# Fitting a nanobody to the helices of an anti-anti-sigma factor

A helical protein surface poses an awkward chemical problem: greasy side chains that favor burial sit beside charged ones that need water or a polar partner. Our target, an anti-anti-sigma factor from *Asanoa ferruginea*, presents just such a mixture to a nanobody. Every structure and binding effect here comes from computation, and none from the bench.

Target sequence: MAYAAGGNGRISISGDLGASSHLSIAVHRGPSTARVVAIGEVDTNSAEQLGAAVSGVLGGPPTALTIDVAGVTFLDTAGIFVLVRAHIFATDQGSTATVVNCQPPVRRVLEIAGIFLLLTDQ

Starting nanobody: QVQLQESGGGLVQPGGSLRLSCAASGSGFSSSILGWYRQPPGKQREWVATILSNGSTSYADSVKGRFAISRDNAKNTVYLQMNDLKPEDTAVYYCNALLRKRNSWGQGTQVTVSS

In silico complex, binder last:
Amino acid sequence: MAYAAGGNGRISISGDLGASSHLSIAVHRGPSTARVVAIGEVDTNSAEQLGAAVSGVLGGPPTALTIDVAGVTFLDTAGIFVLVRAHIFATDQGSTATVVNCQPPVRRVLEIAGIFLLLTDQ
Amino acid sequence: QVQLQESGGGLVQPGGSLRLSCAASGSGFSSSILGWYRQPPGKQREWVATILSNGSTSYADSVKGRFAISRDNAKNTVYLQMNDLKPEDTAVYYCNALLRKRNSWGQGTQVTVSS
Repeated sequence: MAYAAGGNGRISISGDLGASSHLSIAVHRGPSTARVVAIGEVDTNSAEQLGAAVSGVLGGPPTALTIDVAGVTFLDTAGIFVLVRAHIFATDQGSTATVVNCQPPVRRVLEIAGIFLLLTDQ
Repeated sequence: QVQLQESGGGLVQPGGSLRLSCAASGSGFSSSILGWYRQPPGKQREWVATILSNGSTSYADSVKGRFAISRDNAKNTVYLQMNDLKPEDTAVYYCNALLRKRNSWGQGTQVTVSS
């Protein structure tokens, strides 16, 4: 949100923590698997949040990553390309990245872009 | 399976332009996600641009406004138009095709930007 007058404890690499607060990300790791749970809206202002979480998981040992979008209510072009890049990066690293639990609005967006089966098919 | 061959690299002065081509053989080109990556000297391969099967494009911040990716499905070819080239664009450029979870890579073409 806005910068607090006290100046204490607010650190932002992006410079705008408030704009991306409508997307929550949780990461759950196992030995060779991981789950990134996204809740909210993935758009130009928040897609980088999702991308960073995925990159952090895929930067290590080979991992079967699940990107759980059951809680995602909106996905725009920025979100589409983050998911595509996640898939390409995972495949190049010997990992996998599979999108699961698409709700109808998100599914429709991915189908129109022609990438639904690519991202969701194991 | 798609096989890829890049061409169009070379030596160019700063501010110049080059157009890279990547010819694909095999089936499924029109359904592929296509991209360009580059590997600068001594660095890891980095993403440059991607084009989806529906024609939508995305670019790395470092090349936005200077580079343009395009595809010609009739010729099974993906292109990278590179304008206003800078010394930091020096790299081996690789094209990539992703089809049904299969990544295919070309062998690369060298681009050198130097006076």

Numbering runs sequentially along each chain, without an antibody scheme. Each candidate is built on, and compared with, the best design so far.

## Ile33 to Thr and Ser53 to Arg

The variant with Ile33 to Thr and Ser53 to Arg is predicted to lose much of its affinity. In CDR1, Ile33 rests against the target's Val84, Ile115 and Leu118, while Ser53 in CDR2 grazes Ala113 and Gly114. The candidate has no reliable pose, and neither swap can be blamed alone.

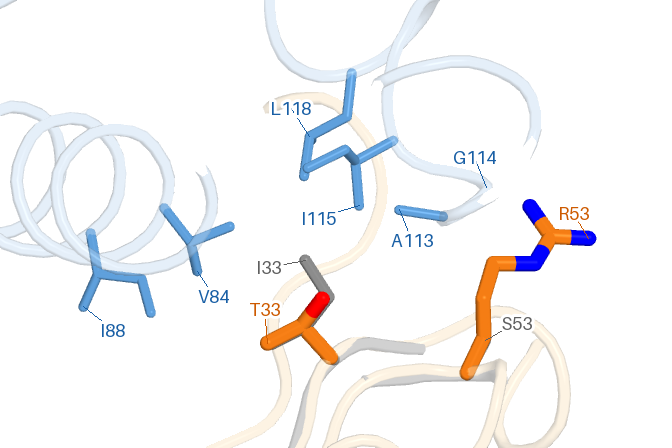
Ile33 to Thr and Ser53 to Arg, overlaid on the earlier pose near Val84, Ala113 and Ile115, with old side chains gray, new ones orange and target residues blue. Each close-up shows one of several predicted models, with close polar atoms joined by dashes; the discussion ignores those that don't recur across predictions.

## Lys101 to Gln

Consider Lys101 to Gln, which is expected to worsen binding. This CDR3 lysine touches the target's His87 and Asp121, hydrogen-bonding to the latter's backbone. Glutamine yields no trustworthy pose, perhaps because positive charge matters near that aspartate.

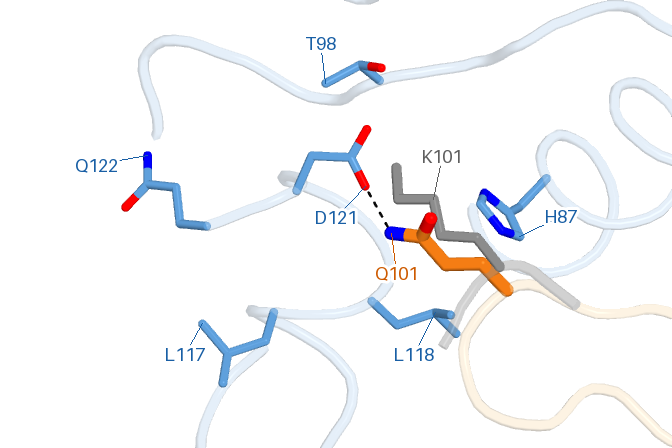
Lys101 to Gln, with the target's His87, Leu118 and Asp121.

## Asn103 to Glu

Predicted binding after Asn103 to Glu is far weaker. Asn103, in CDR3, leans on the target's Thr91. With glutamate the placement becomes uncertain; repulsion from the target's nearby Asp92 is a plausible cause.

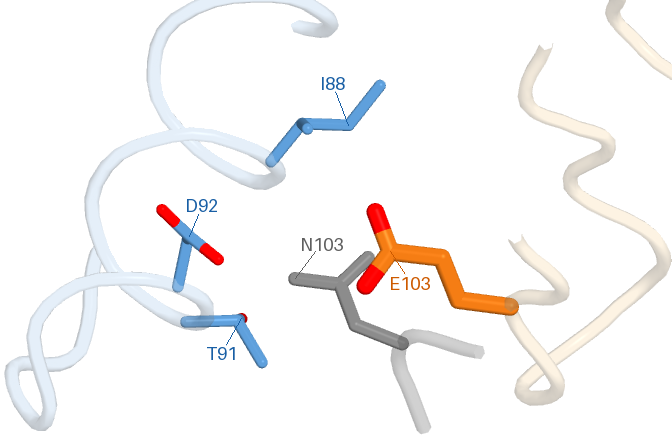
Asn103 to Glu, with the target's Ile88, Thr91 and Asp92.

## Ile33 to Arg

Ile33 to Arg — predicted call: far worse. No convincing pose emerges. The target's Val84, Ile115 and Leu118 form a hydrocarbon patch, where burying a charge is probably costly.

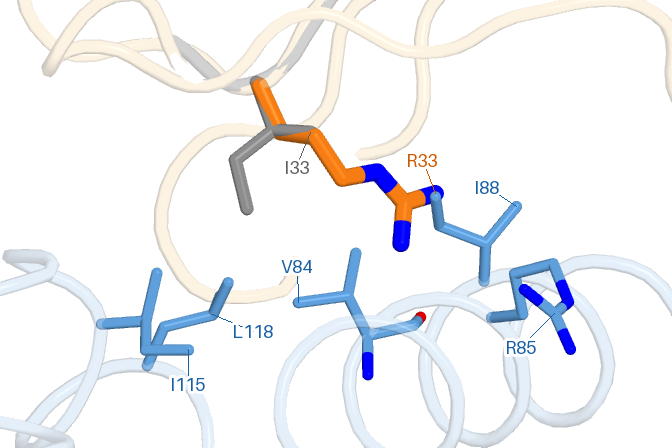
Ile33 to Arg, overlaid on the earlier pose near the target's Val84, Ile115 and Leu118.

## Lys101 to Phe

The Lys101 to Phe variant is expected to lose affinity. An aromatic side chain has neither lysine's charge nor its amino group to offer near the target's His87 and Asp121, though without a dependable pose that explanation stays tentative.

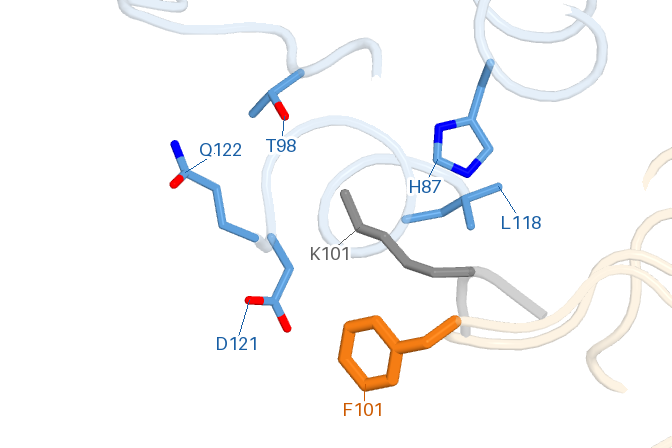
Lys101 to Phe, overlaid on the earlier pose near the target's His87 and Asp121.

## Ile33 to Phe

Consider Ile33 to Phe, which weakens modelled binding. The position stays hydrophobic, yet the complex has no clear arrangement. The patch around the target's Val84 seems to care about shape too.

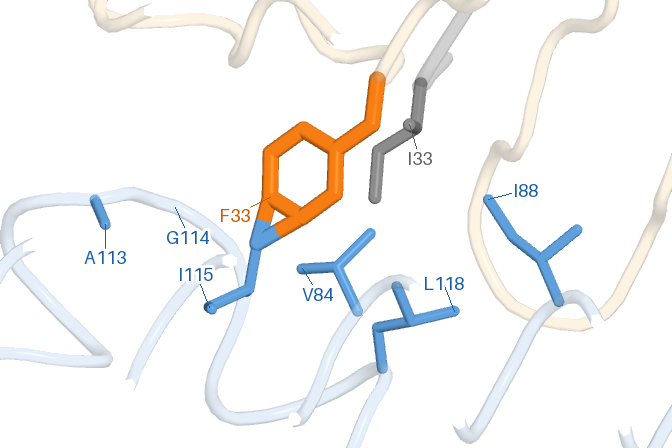
Ile33 to Phe, with the target's Val84, Ile115 and Leu118.

## Asn54 to Thr

Computed binding after Asn54 to Thr is about the same. Asparagine in CDR2 sits against the target's Ala113, whereas threonine only brushes Ile112 and Ala113. That contact appears to count for little, and the starting design stays ahead.

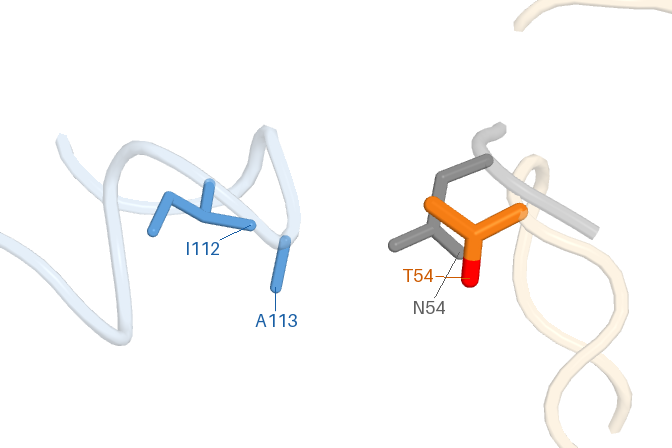
Asn54 to Thr, with the target's Ile112 and Ala113.

## Asn96 to Gln

Asn96 to Gln — predicted call: far better. At the base of CDR3, asparagine scarcely reaches the target's Ile88, while glutamine settles against it. One extra methylene probably closes a gap while preserving the amide. Gln96 is carried forward.

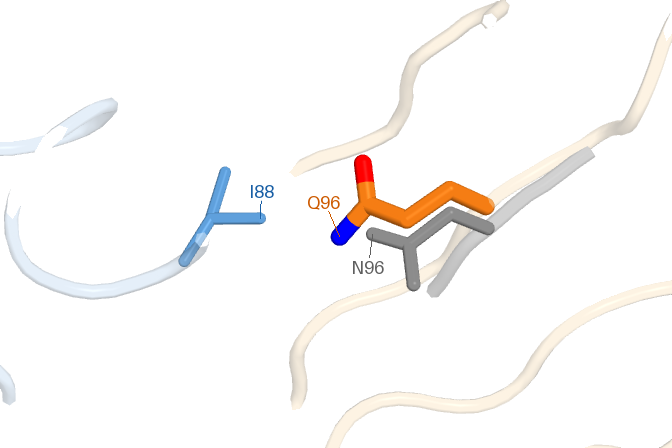
Asn96 to Gln, with the target's Ile88.

## Asn54 to Gln

The Asn54 to Gln variant is predicted to keep roughly the same affinity. A light touch on the target's Ile112 and Ala113 becomes firmer contact with Ala113, but the binder's Lys101 loses a hydrogen bond to the Leu118 backbone. The effects may cancel, and Asn54 stays.

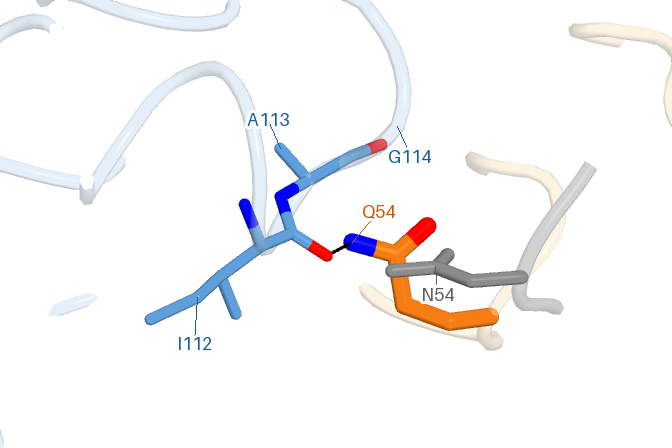
Asn54 to Gln, with the target's Ile112, Ala113 and Gly114.

## Ser58 to Gly

Consider Ser58 to Gly, which greatly improves predicted binding. Serine in CDR2 presses on the target's Phe81, and glycine hardly meets it. The binder's Ser56 also loosens from Phe81, and Lys101 from Asp121. Lost contacts don't explain a gain, but the ring may benefit from extra room. Gly58 is kept.

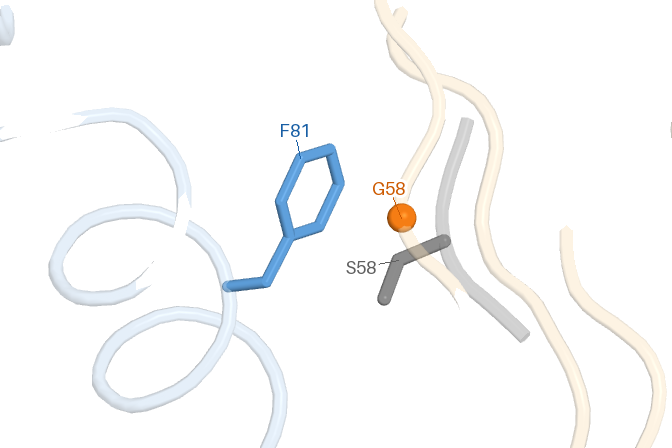
Ser58 to Gly, with the target's Phe81.

## Leu52 to Pro

Modelled binding after Leu52 to Pro is far weaker. Leucine lies against the target's Phe81, and proline leaves no credible pose. It has less reach and no backbone NH, so it may distort CDR2.

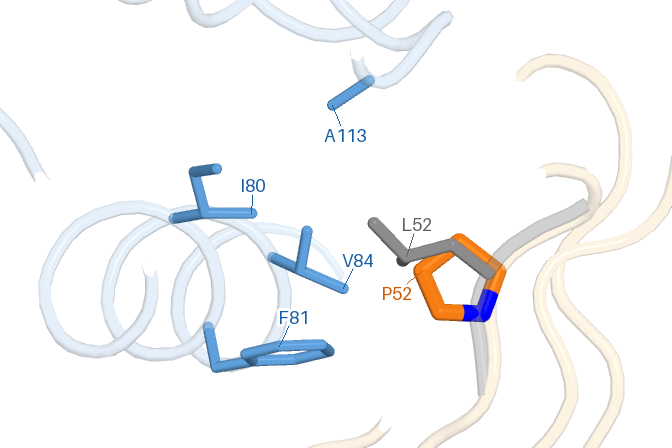
Leu52 to Pro, overlaid on the earlier pose near the target's Phe81 and Val84.

## Lys101 to Thr

Lys101 to Thr — predicted call: worse. Lysine now rests on the target's Leu118, whereas threonine merely skims Thr91. Gln, Phe and Thr all fall short here, suggesting that length and positive charge serve this position together.

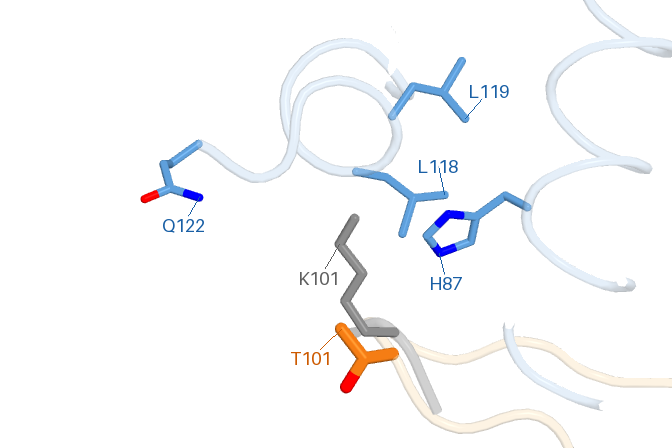
Lys101 to Thr, with the target's His87 and Leu118.

## Ser56 to Leu and Leu99 to Val

The variant with Ser56 to Leu and Leu99 to Val is expected to gain affinity. In CDR2, Ser56 only grazes the target's Phe81, while leucine covers both Thr77 and Phe81. Position 99 in CDR3 makes no lasting target contact either way. Elsewhere, the binder's Leu98 slips off His87, and Lys101 off Leu118. New hydrophobic burial is a plausible explanation, but the swaps are not tested separately. Both are carried forward.

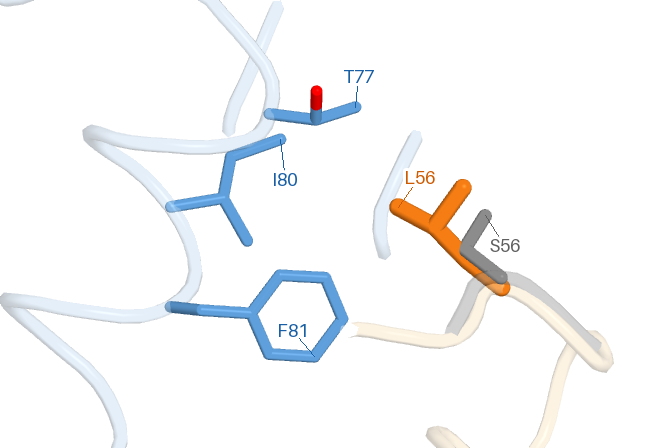
Ser56 to Leu, with the target's Thr77, Ile80 and Phe81.

## Leu98 to Phe

Consider Leu98 to Phe, which leaves predicted binding about level. This CDR3 leucine touches the target's Leu118, and phenylalanine adds His87, Ile88 and Thr91. The binder's Leu52 gains Val84 and Asn103 gains Ile88, but Leu56 loses Thr77. Broader contact brings no clear benefit, so Leu98 remains.

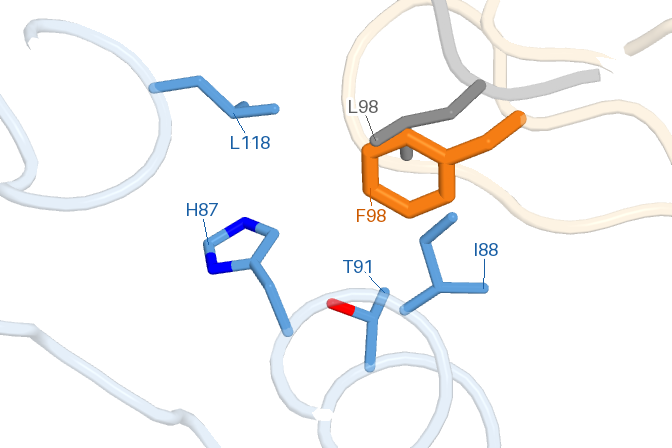
Leu98 to Phe, with the target's His87, Ile88, Thr91 and Leu118.

## Thr50 to Tyr

Computed binding after Thr50 to Tyr is far weaker. Threonine in CDR2 meets the target's Phe81, while tyrosine also spans Val84, Arg85 and Ile88. The binder's Leu56 trades Thr77 for Ile80, and Leu98 and Asn103 pick up Ile88, the latter by a backbone hydrogen bond. Despite these additions, the ring may wedge the partners into a poorer fit.

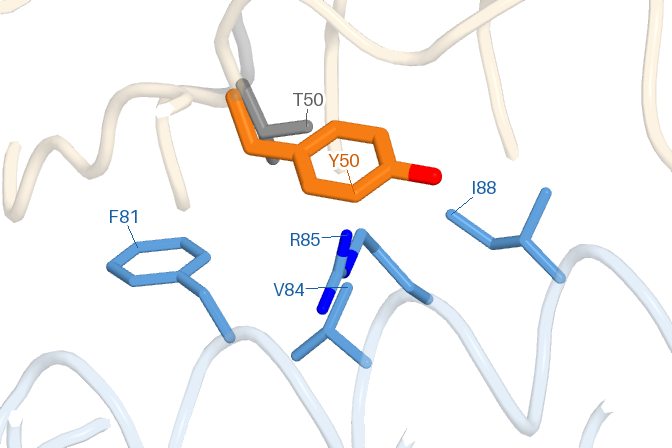
Thr50 to Tyr, with the target's Phe81, Val84, Arg85 and Ile88.

## Gly58 to Thr

Gly58 to Thr — predicted call: far worse. Threonine restores close contact with the target's Phe81, and the binder's Leu52 gains Val84. With glycine beating both serine and threonine, a small polar side chain here seems to crowd the ring.

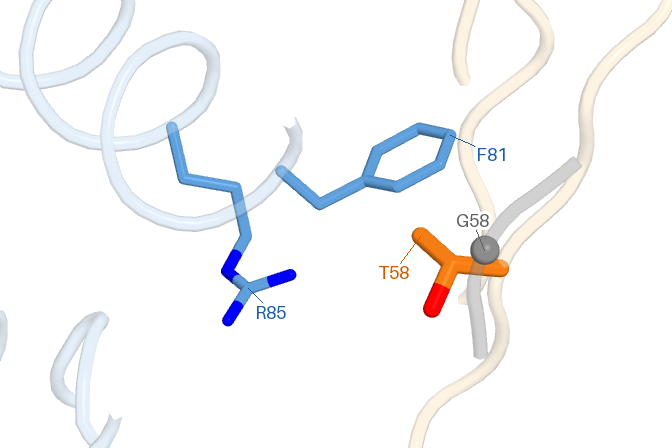
Gly58 to Thr, with the target's Phe81 and Arg85.

## Ile33 to Leu and Leu98 to Ala

The variant with Ile33 to Leu and Leu98 to Ala is predicted to lose a great deal of affinity. Leu33 keeps isoleucine's contact with the target's Val84, but Ala98 gives up Leu118 and only brushes Ile88. The binder's Leu52 gains Ile115, Trp105 gains Ile88, and Lys101 hydrogen-bonds to the Thr120 backbone. A cavity at position 98 could be the cost, though either swap may contribute.

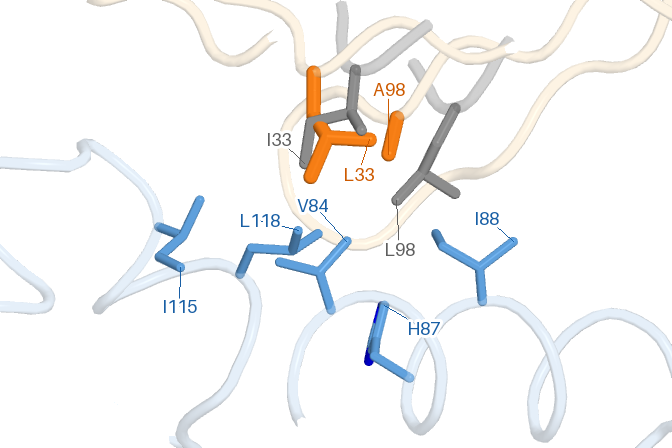
Ile33 to Leu and Leu98 to Ala, with the target's Val84, Ile88 and Leu118.

## Leu52 to Phe

Consider Leu52 to Phe, which sharply worsens modelled binding. Contact spreads from the target's Phe81 to Ile80, Val84 and Ile115, and the binder's Leu98 regains His87. However, Asn54 loses its hydrogen bond to the target's Ile112 backbone. Like proline, the ring may disturb how CDR2 sits.

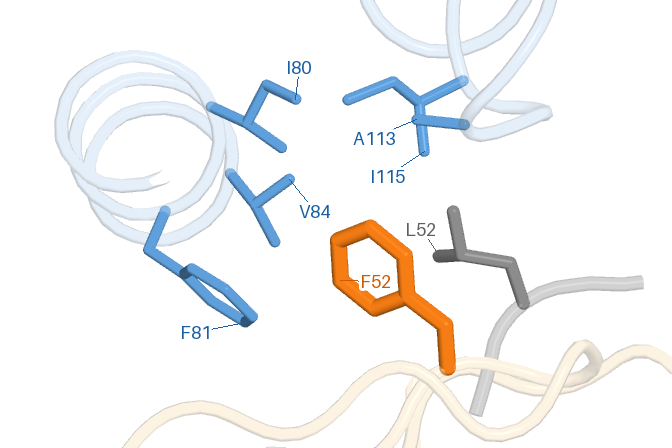
Leu52 to Phe, with the target's Ile80, Phe81, Val84 and Ile115.

## The best design overall

The best design combines Ser56 to Leu, Ser58 to Gly, Asn96 to Gln and Leu99 to Val. It is predicted to bind far better than the start, with a confidently modelled interface.

Final sequence: QVQLQESGGGLVQPGGSLRLSCAASGSGFSSSILGWYRQPPGKQREWVATILSNGLTGYADSVKGRFAISRDNAKNTVYLQMNDLKPEDTAVYYCQALVRKRNSWGQGTQVTVSS

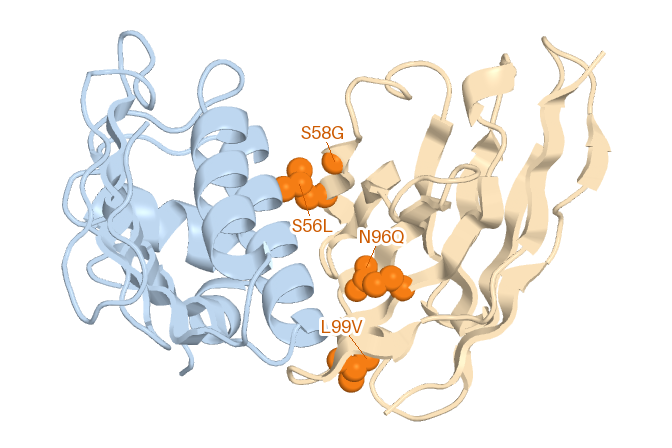
The final complex, with the target pale blue, the binder pale orange and the side chains changed from the start as orange spheres.

## What this target wants

The predictions favor a close-fitting collar around the target's Phe81: the binder's framework Trp47, which also meets Arg85, a compact Thr50, and leucines at 52 and 56, with glycine leaving room at 58. Along the hydrophobic surface, they favor Ile33 against the target's Val84, Gln96 reaching Ile88, and leucine or phenylalanine at 98 against Leu118.

Polar contacts complete the modelled interface. The binder's Lys101 forms a salt bridge with Asp121, while Asn103 and Trp105 hydrogen-bond to Asp92. Asn54 bonds to the Ile112 backbone, although its position tolerates Thr and Gln in earlier designs.

The predictions disfavor arginine at binder position 33, an acid at 103, proline at 52, serine or threonine at 58, and giving up Lys101. They also warn against aromatic rings at 33, 50 and 52: on this surface, a side chain can touch more of the target and still make a poorer design.